Q: The target is a bacterial trigger factor C-terminal domain-containing protein.

Target sequence: MVEEIYKEFKRKKAEILKQPEVKELSPEKEKEILKEALSQHIERIQPITRAQQQTITQAAQQIKDQPKERQIQLLINLAFEKSVIEAIEVARGLDNPYLVDELHDTLIDELYNKLVEEGKLEKL

Starting minibinder: SSSLLEFFVEVLILLFEEFEEYMEKLRRKRRGGISPEEEELAPRYRRRRERYLDILLKIFRNIF

In silico complex, binder last:
């Protein structure tokens, strides 16, 4: 997945740079090219497996009655233990857009901070 | 390690794709397919999408 998107991103950049009127790419154009590569990789009708659906159903039943802070922690644990897709689908099934929003923030912030602590990314 | 970084990149891609799927549903359906809470959060989602793209670009430029 990551390799395929990276290769597509590089291919699209190379095609645009072949144009004689184009000397270099602005940061905004690079973002547009990345968006195109990501959008081409979206699998919109890819079905969730039976095993994933069973996980989603069971987790939703266990999580729905918990306090909201506990729900976030359980969803983060699910993302790391099973998959991010299953965690997102459970969050969607709880029908709480604020929970989905907080899950996005918490997941990315935790991973980003960990990579900064390891020296893999710069702080910001 | 490199596996944590690859997992983070995978997470960014999945969250971006989830957001694009959500925006596509909005385009296909009339606004009645989105709740007031979701509409309230839409500006946050758009800013988050830009942040994800900026992080991905930085990784793709610097780590390959």
């Amino acid at each position: 997945m990551v390799e395929e998107i990276y290769k597509e991103f590089k291919r699209k950049k190379a095609e645009i740079l072949k144009q004689p009127e184009v000397k270099e790419l602005s940061p905004e154009k690079e973002k547009e090219i990345l968006k195109e590569a990501l959008s081409q990789h979206i699998e919109r009708i890819q079905p969730i497996t039976r095993a994933q659906q069973q996980t989603i159903t069971q987790a939703a039943q266990q999580i729905k009655d918990q306090p909201k802070e506990r729900q976030i922690q359980l969803l983060i644990n699910l993302a790391f233990e099973k998959s991010v897709i299953e965690a997102i689908e459970v969050a969607r099934g709880l029908d709480n857009p604020y929970l989905v929003d907080e899950l996005h923030d918490t997941l990315i912030d935790e991973l980003y901070n960990k990579l900064v602590e390891e020296g893999k990314l710069e702080k910001l | 390690s490199s596996s944590l970084l690859e997992f983070f990149v995978e997470v960014l891609i999945l969250l971006f794709e989830e957001f694009e799927e959500y925006m596509e549903k909005l385009r296909r359906k009339r606004r009645g397919g989105i709740s007031p809470e979701e509409e309230e959060l839409a500006p946050r989602y758009r800013r988050r999408r830009e942040r994800y793209l900026d992080i991905l670009l930085k990784i793709f430029r610097n780590i390959f």

A: All structures and binding effects here are computed, and none is measured.

Q: The first variant is R48->D + I55->M. The binder's R48 forms salt bridges with the target's D101 and D105 and touches H104, while I55 rests on the target's Y112. Tell me whether this affects binding.

A: It doesn't appear to in the predictions, so the start remains the parent sequence. M55 shifts to the target's L124, and D48 faces like charges at D101 and D105. The contacts don't explain why that repulsion is tolerated.

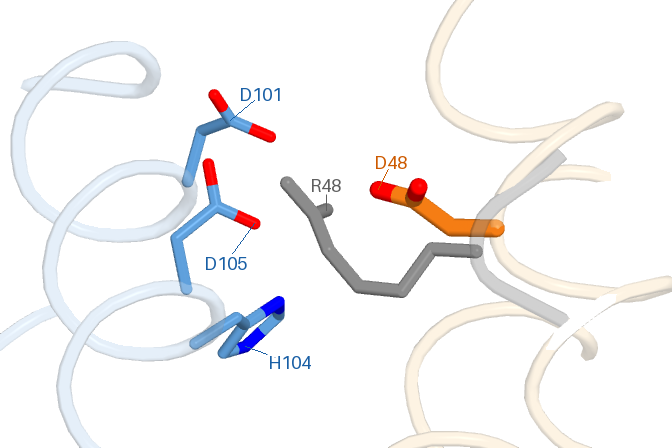
R48->D near target D101, H104 and D105, with the old side chain gray, the new one orange and target residues blue. Only one of the repeated predictions is pictured each time, with dashes for its possible hydrogen bonds; the text counts only contacts that most of the models share.

Q: The binder's L5 touches the target's L115, and R51 pairs with the target's D109. Would L5->I + R51->Q be a step backward?

A: No, the predictions suggest standing still. I5 keeps L115 and adds the target's L121, perhaps offsetting Q51's lack of a steady partner.

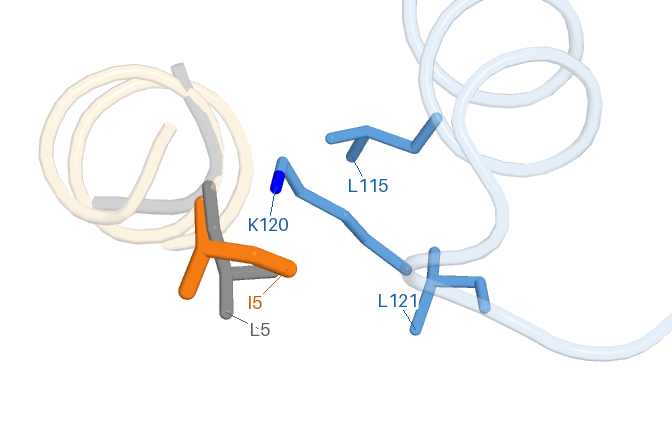
L5->I with target L115, K120 and L121.

Q: The binder's V11 lies against the target's L107 and L111, and F64 against Y6. Does V11->W + F64->I hurt binding?

A: No, predicted binding is essentially unchanged. W11 spreads over the target's V84, I88, L107 and I108 and hydrogen-bonds to H104. However, I64 only grazes Y6 and the binder's F8 and L12 lose contacts, so gains and losses may cancel.

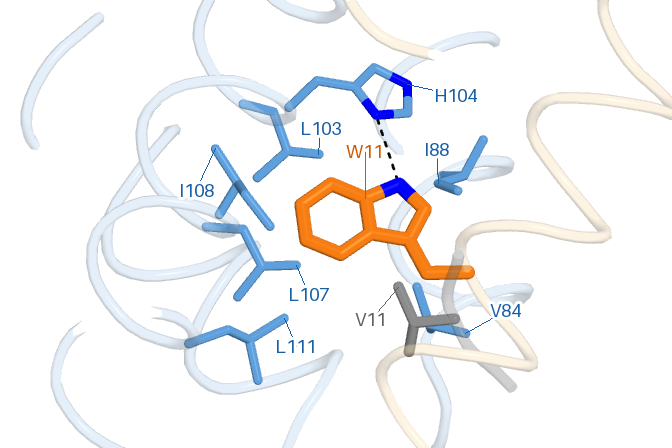
V11->W among target V84, I88, H104, L107 and I108, with the old binder laid onto the new pose.

Q: The binder's F7 meets the target's F80, V84 and L111, and L15 meets I88, H104 and I108. Indicate whether F7->K + L15->D raises, lowers or preserves binding.

A: It raises predicted binding greatly, and this becomes the parent sequence. K7 still lies along F80 and V84 and hydrogen-bonds to the target's A79 backbone, while D15 keeps only H104. Lysine's long carbon chain and charged tip may suit this spot, though neither substitution can be credited alone.

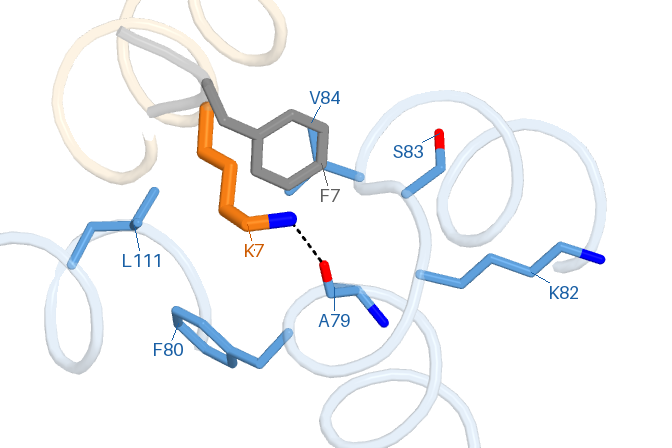
F7->K near target A79, F80 and V84, with the old binder laid onto the new pose.

Q: The binder's V11 now touches the target's V84 and L107, and L53 touches K31, L34 and K35. Tell me whether V11->N + L53->E affects binding.

A: It seems to: modelled binding improves, and both substitutions carry forward. N11 retains L107 and hydrogen-bonds to the target's H104, including its backbone. E53 keeps leucine's neighbors, and its negative charge plausibly suits the lysines.

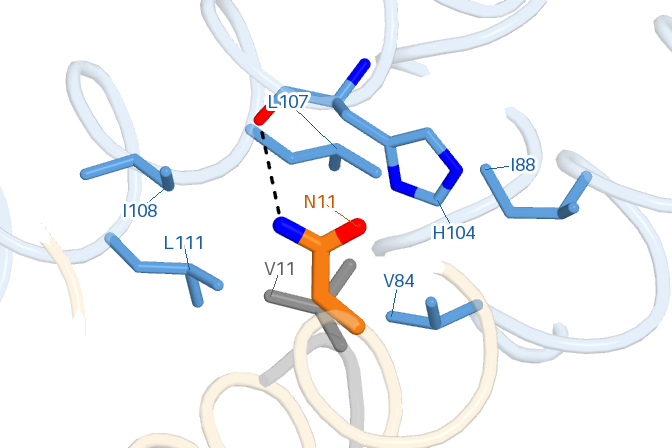
V11->N beside target V84, H104 and L107.

Q: The binder's E53 sits against the target's K31, L34 and K35, and N62 against L121. Would E53->N + N62->A be a step backward?

A: Yes, predicted binding worsens, and the parent sequence stays. N53 retains only L34, and A62 hardly reaches the target's K120 and L121. Shorter side chains and the lost charge are likely contributors.

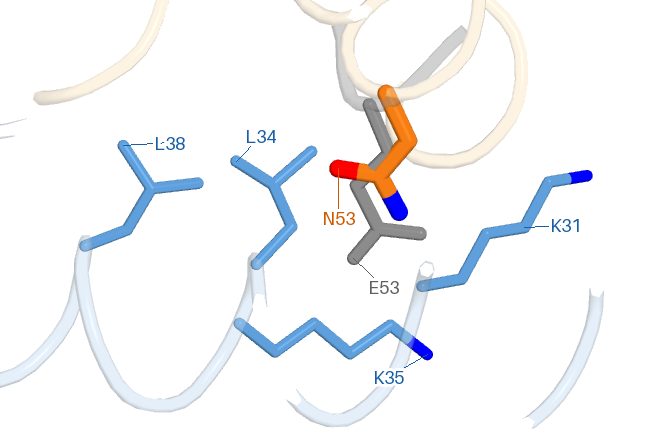
E53->N near target K31, L34 and K35.

Q: The binder's S2 has no steady partner, and I63 contacts the target's K120. Does S2->R + I63->M hurt binding?

A: Yes, it is predicted to hurt. R2 gains a salt bridge with the target's E3, and M63 keeps K120. The cost may lie elsewhere: the binder's R51 loses a bridge to the target's D105, and E53 slips off K31 and L34.

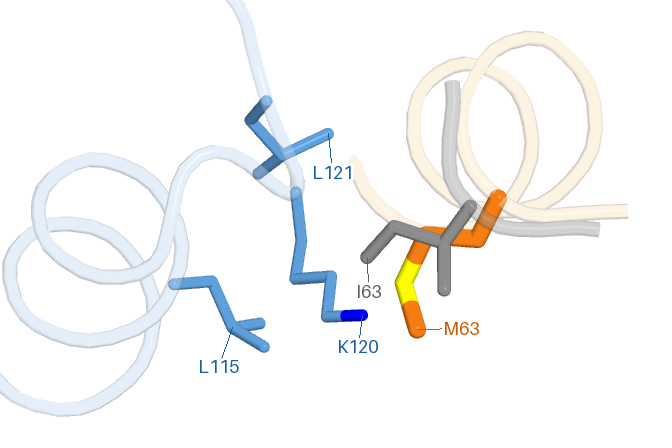
I63->M with target L115, K120 and L121.

Q: The binder's E10 touches the target's V84, and R44 bridges to D101 and D105. Indicate whether E10->Y + R44->K raises, lowers or preserves binding.

A: It lowers predicted binding sharply. Y10 adds the target's M1 and K44 keeps both bridges, so their own contacts don't explain the drop. Elsewhere, the binder's R51 again loses D105, and L14 leaves the target's I45.

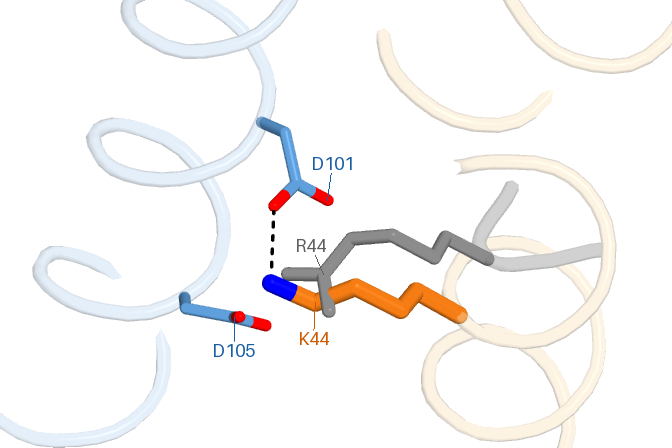
R44->K facing target D101 and D105.

Q: The binder's E6 hydrogen-bonds to the target's V2 backbone, and I63 rests on K120. Tell me whether E6->K + I63->L affects binding.

A: It seems to: computed binding weakens greatly. K6 merely brushes V2, L63 has no steady contact, and the binder's R51 loses D105. Both ends of the binder probably lose some grip.

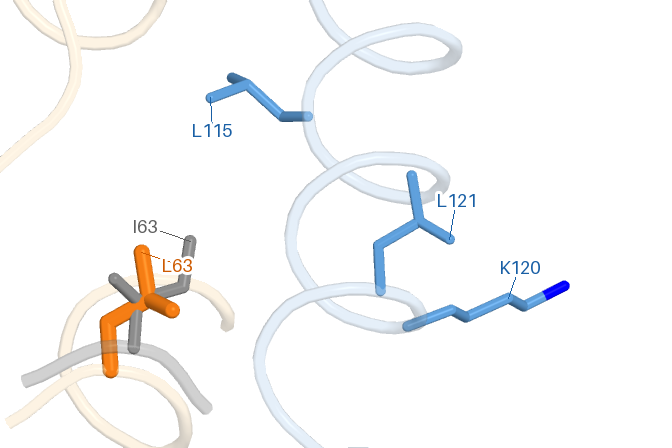
I63->L near target L115, K120 and L121.

Q: The binder's E10 lies on the target's V84, and D54 pairs with K31. Would E10->I + D54->A be a step backward?

A: Yes, modelled binding worsens. I10 adds the target's M1 and I85, but A54 cannot form a salt bridge, and the binder's E53 also leaves K31. Losing hold of that lysine may outweigh the extra hydrophobic contact.

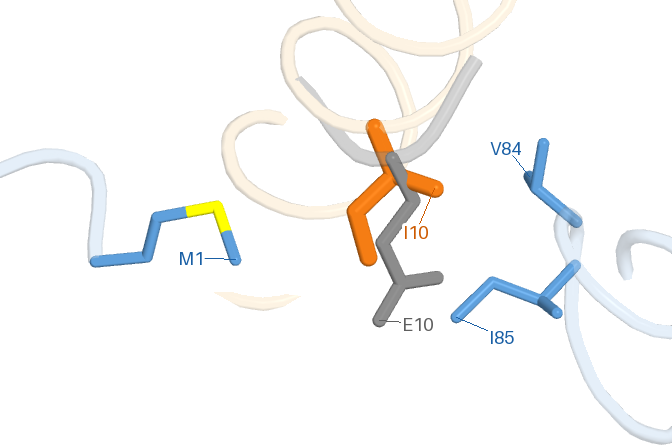
E10->I with target M1, V84 and I85.

Q: The binder's E40 leans on and hydrogen-bonds to the target's Y98, and F64 covers V2, E3 and Y6. Does E40->D + F64->M hurt binding?

A: Yes, the predictions say it does. D40 keeps only the hydrogen bond, and M64 only Y6. A shorter acid and the loss of a broad ring probably leave less surface covered.

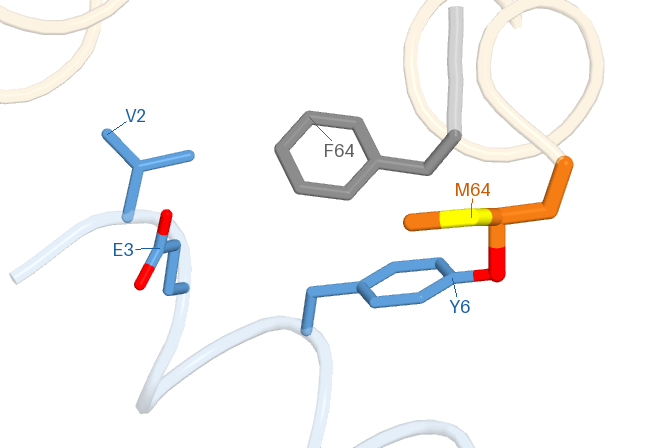
F64->M near target V2, E3 and Y6.

Q: The binder's E50 scarcely reaches the target's K31, and N62 touches L121. Indicate whether E50->D + N62->K raises, lowers or preserves binding.

A: It raises predicted binding, giving a new parent sequence. D50 forms a salt bridge with K31, while K62 keeps L121 and pairs with the target's E122. Either charge match, or both, could account for the gain.

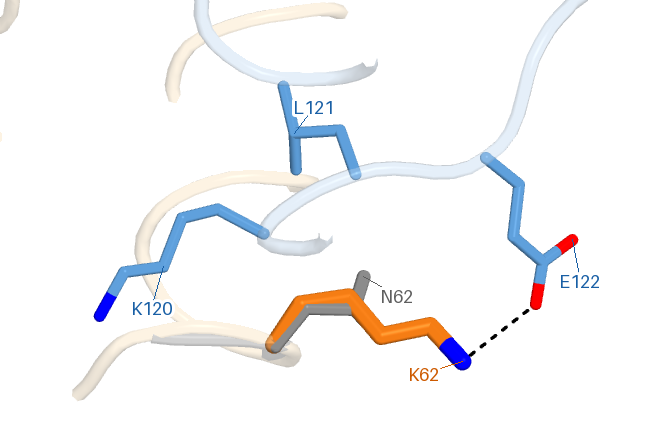
N62->K with target K120, L121 and E122.

Q: The binder's F8 only grazes the target's I108 and L111, and K58 is similarly loose against Y112, L121 and L124. Tell me whether F8->L + K58->Q affects binding.

A: It seems to: predicted binding weakens, so neither is kept. L8 settles on L111 and Y112, and Q58 hydrogen-bonds to Y112 and the target's E122 backbone. Losses nearby may matter more, as the binder's L5, E6 and I13 each give up a contact.

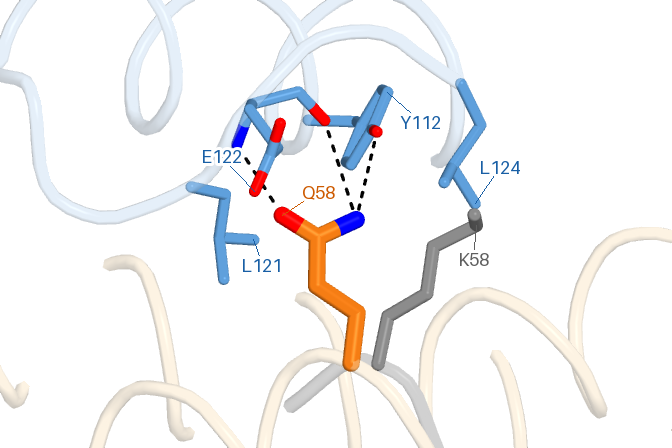
K58->Q near target Y112, L121, E122 and L124.

Q: The binder's I13 nestles against the target's M1, I42 and I45, and E37 against P97 and Y98. Would I13->L + E37->D be a step backward?

A: Yes, computed binding worsens. L13 keeps its partners and adds the target's H41, while D37 hydrogen-bonds to Y98 but loses P97. These small shifts offer no clear explanation.

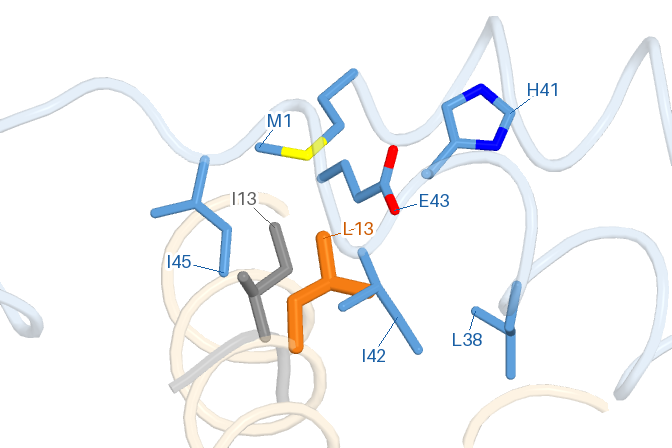
I13->L among target M1, H41, I42 and I45.

Q: With the binder's I13 still on the target's M1, I42 and I45, and E17 just skimming R92, does I13->L + E17->R hurt binding?

A: Yes, it hurts predicted binding. R17 lies on I42 and I45 and bridges to the target's E89, while L13 trades M1 for H41. The binder's L14 loses its backbone hydrogen bond to R92 and R51 loses D105, which may outweigh the new bridge.

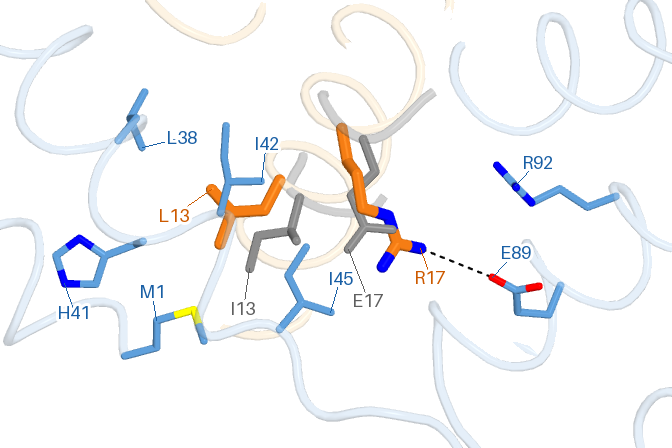
I13->L + E17->R near target M1, H41, I42, I45, E89 and R92.

Q: The binder's I13 has those same partners, and I63 touches the target's K120. Indicate whether I13->L + I63->M raises, lowers or preserves binding.

A: It lowers modelled binding greatly. Both new residues keep the old contacts, but the binder's L5, V9 and R51 lose the target's L115, M1 and D105, respectively. Every variant replacing I13 or I63 fares worse, suggesting that isoleucine's shape matters, although neither is changed alone.

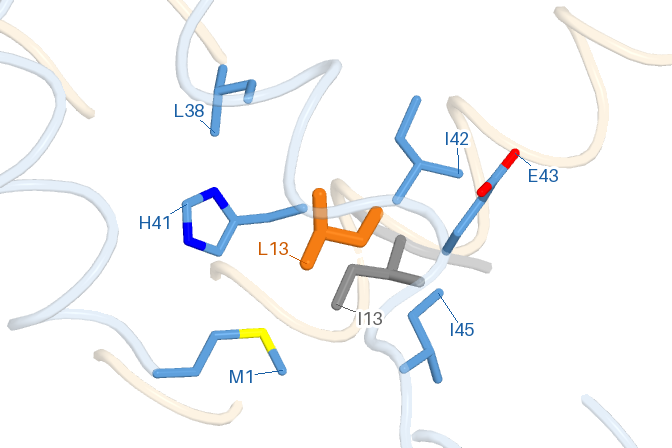
I13->L near target M1, I42 and I45.

Q: Which design comes out best?

A: The one carrying F7->K + V11->N + L15->D + E50->D + L53->E + N62->K, which is predicted to bind far better than the start.

Its sequence: SSSLLEKFVENLILDFEEFEEYMEKLRRKRRGGISPEEEELAPRYRRRRDRYEDILLKIFRKIF

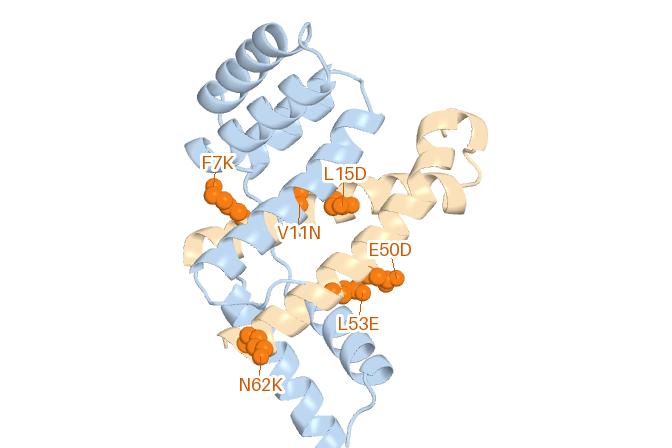
The final complex, with the target pale blue, the binder pale orange and side chains that differ from the start as orange spheres.

Q: What does this target want from a binder?

A: The predictions favor hydrophobic contact mixed with well-placed polar groups, though paired substitutions leave individual credit uncertain. On the binder's first helix, they favor lysine at 7 to reach the target's A79 backbone, and small polar residues at 11 and 15 beside H104. The binder's I13 and L14 supply hydrophobic contact around the target's I45.

On the second helix, they favor acids at 50, 53 and 54 near the target's K31, and lysine at 62 for E122. The binder's R44, R48 and R51 meet the target's acidic D101, D105 and D109, although variants replacing R48 or R51 hold level in the starting design. The binder's L57, F60 and F64 cover the target's hydrophobic surface around Y6, F9 and L34.

The predictions discourage removing the acids near K31, swapping the binder's I13 or I63 for similar residues, and putting hydrophobic side chains at 10. Extra contacts at one position often fail to help when others loosen, especially the bridge from the binder's R51 to the target's D105.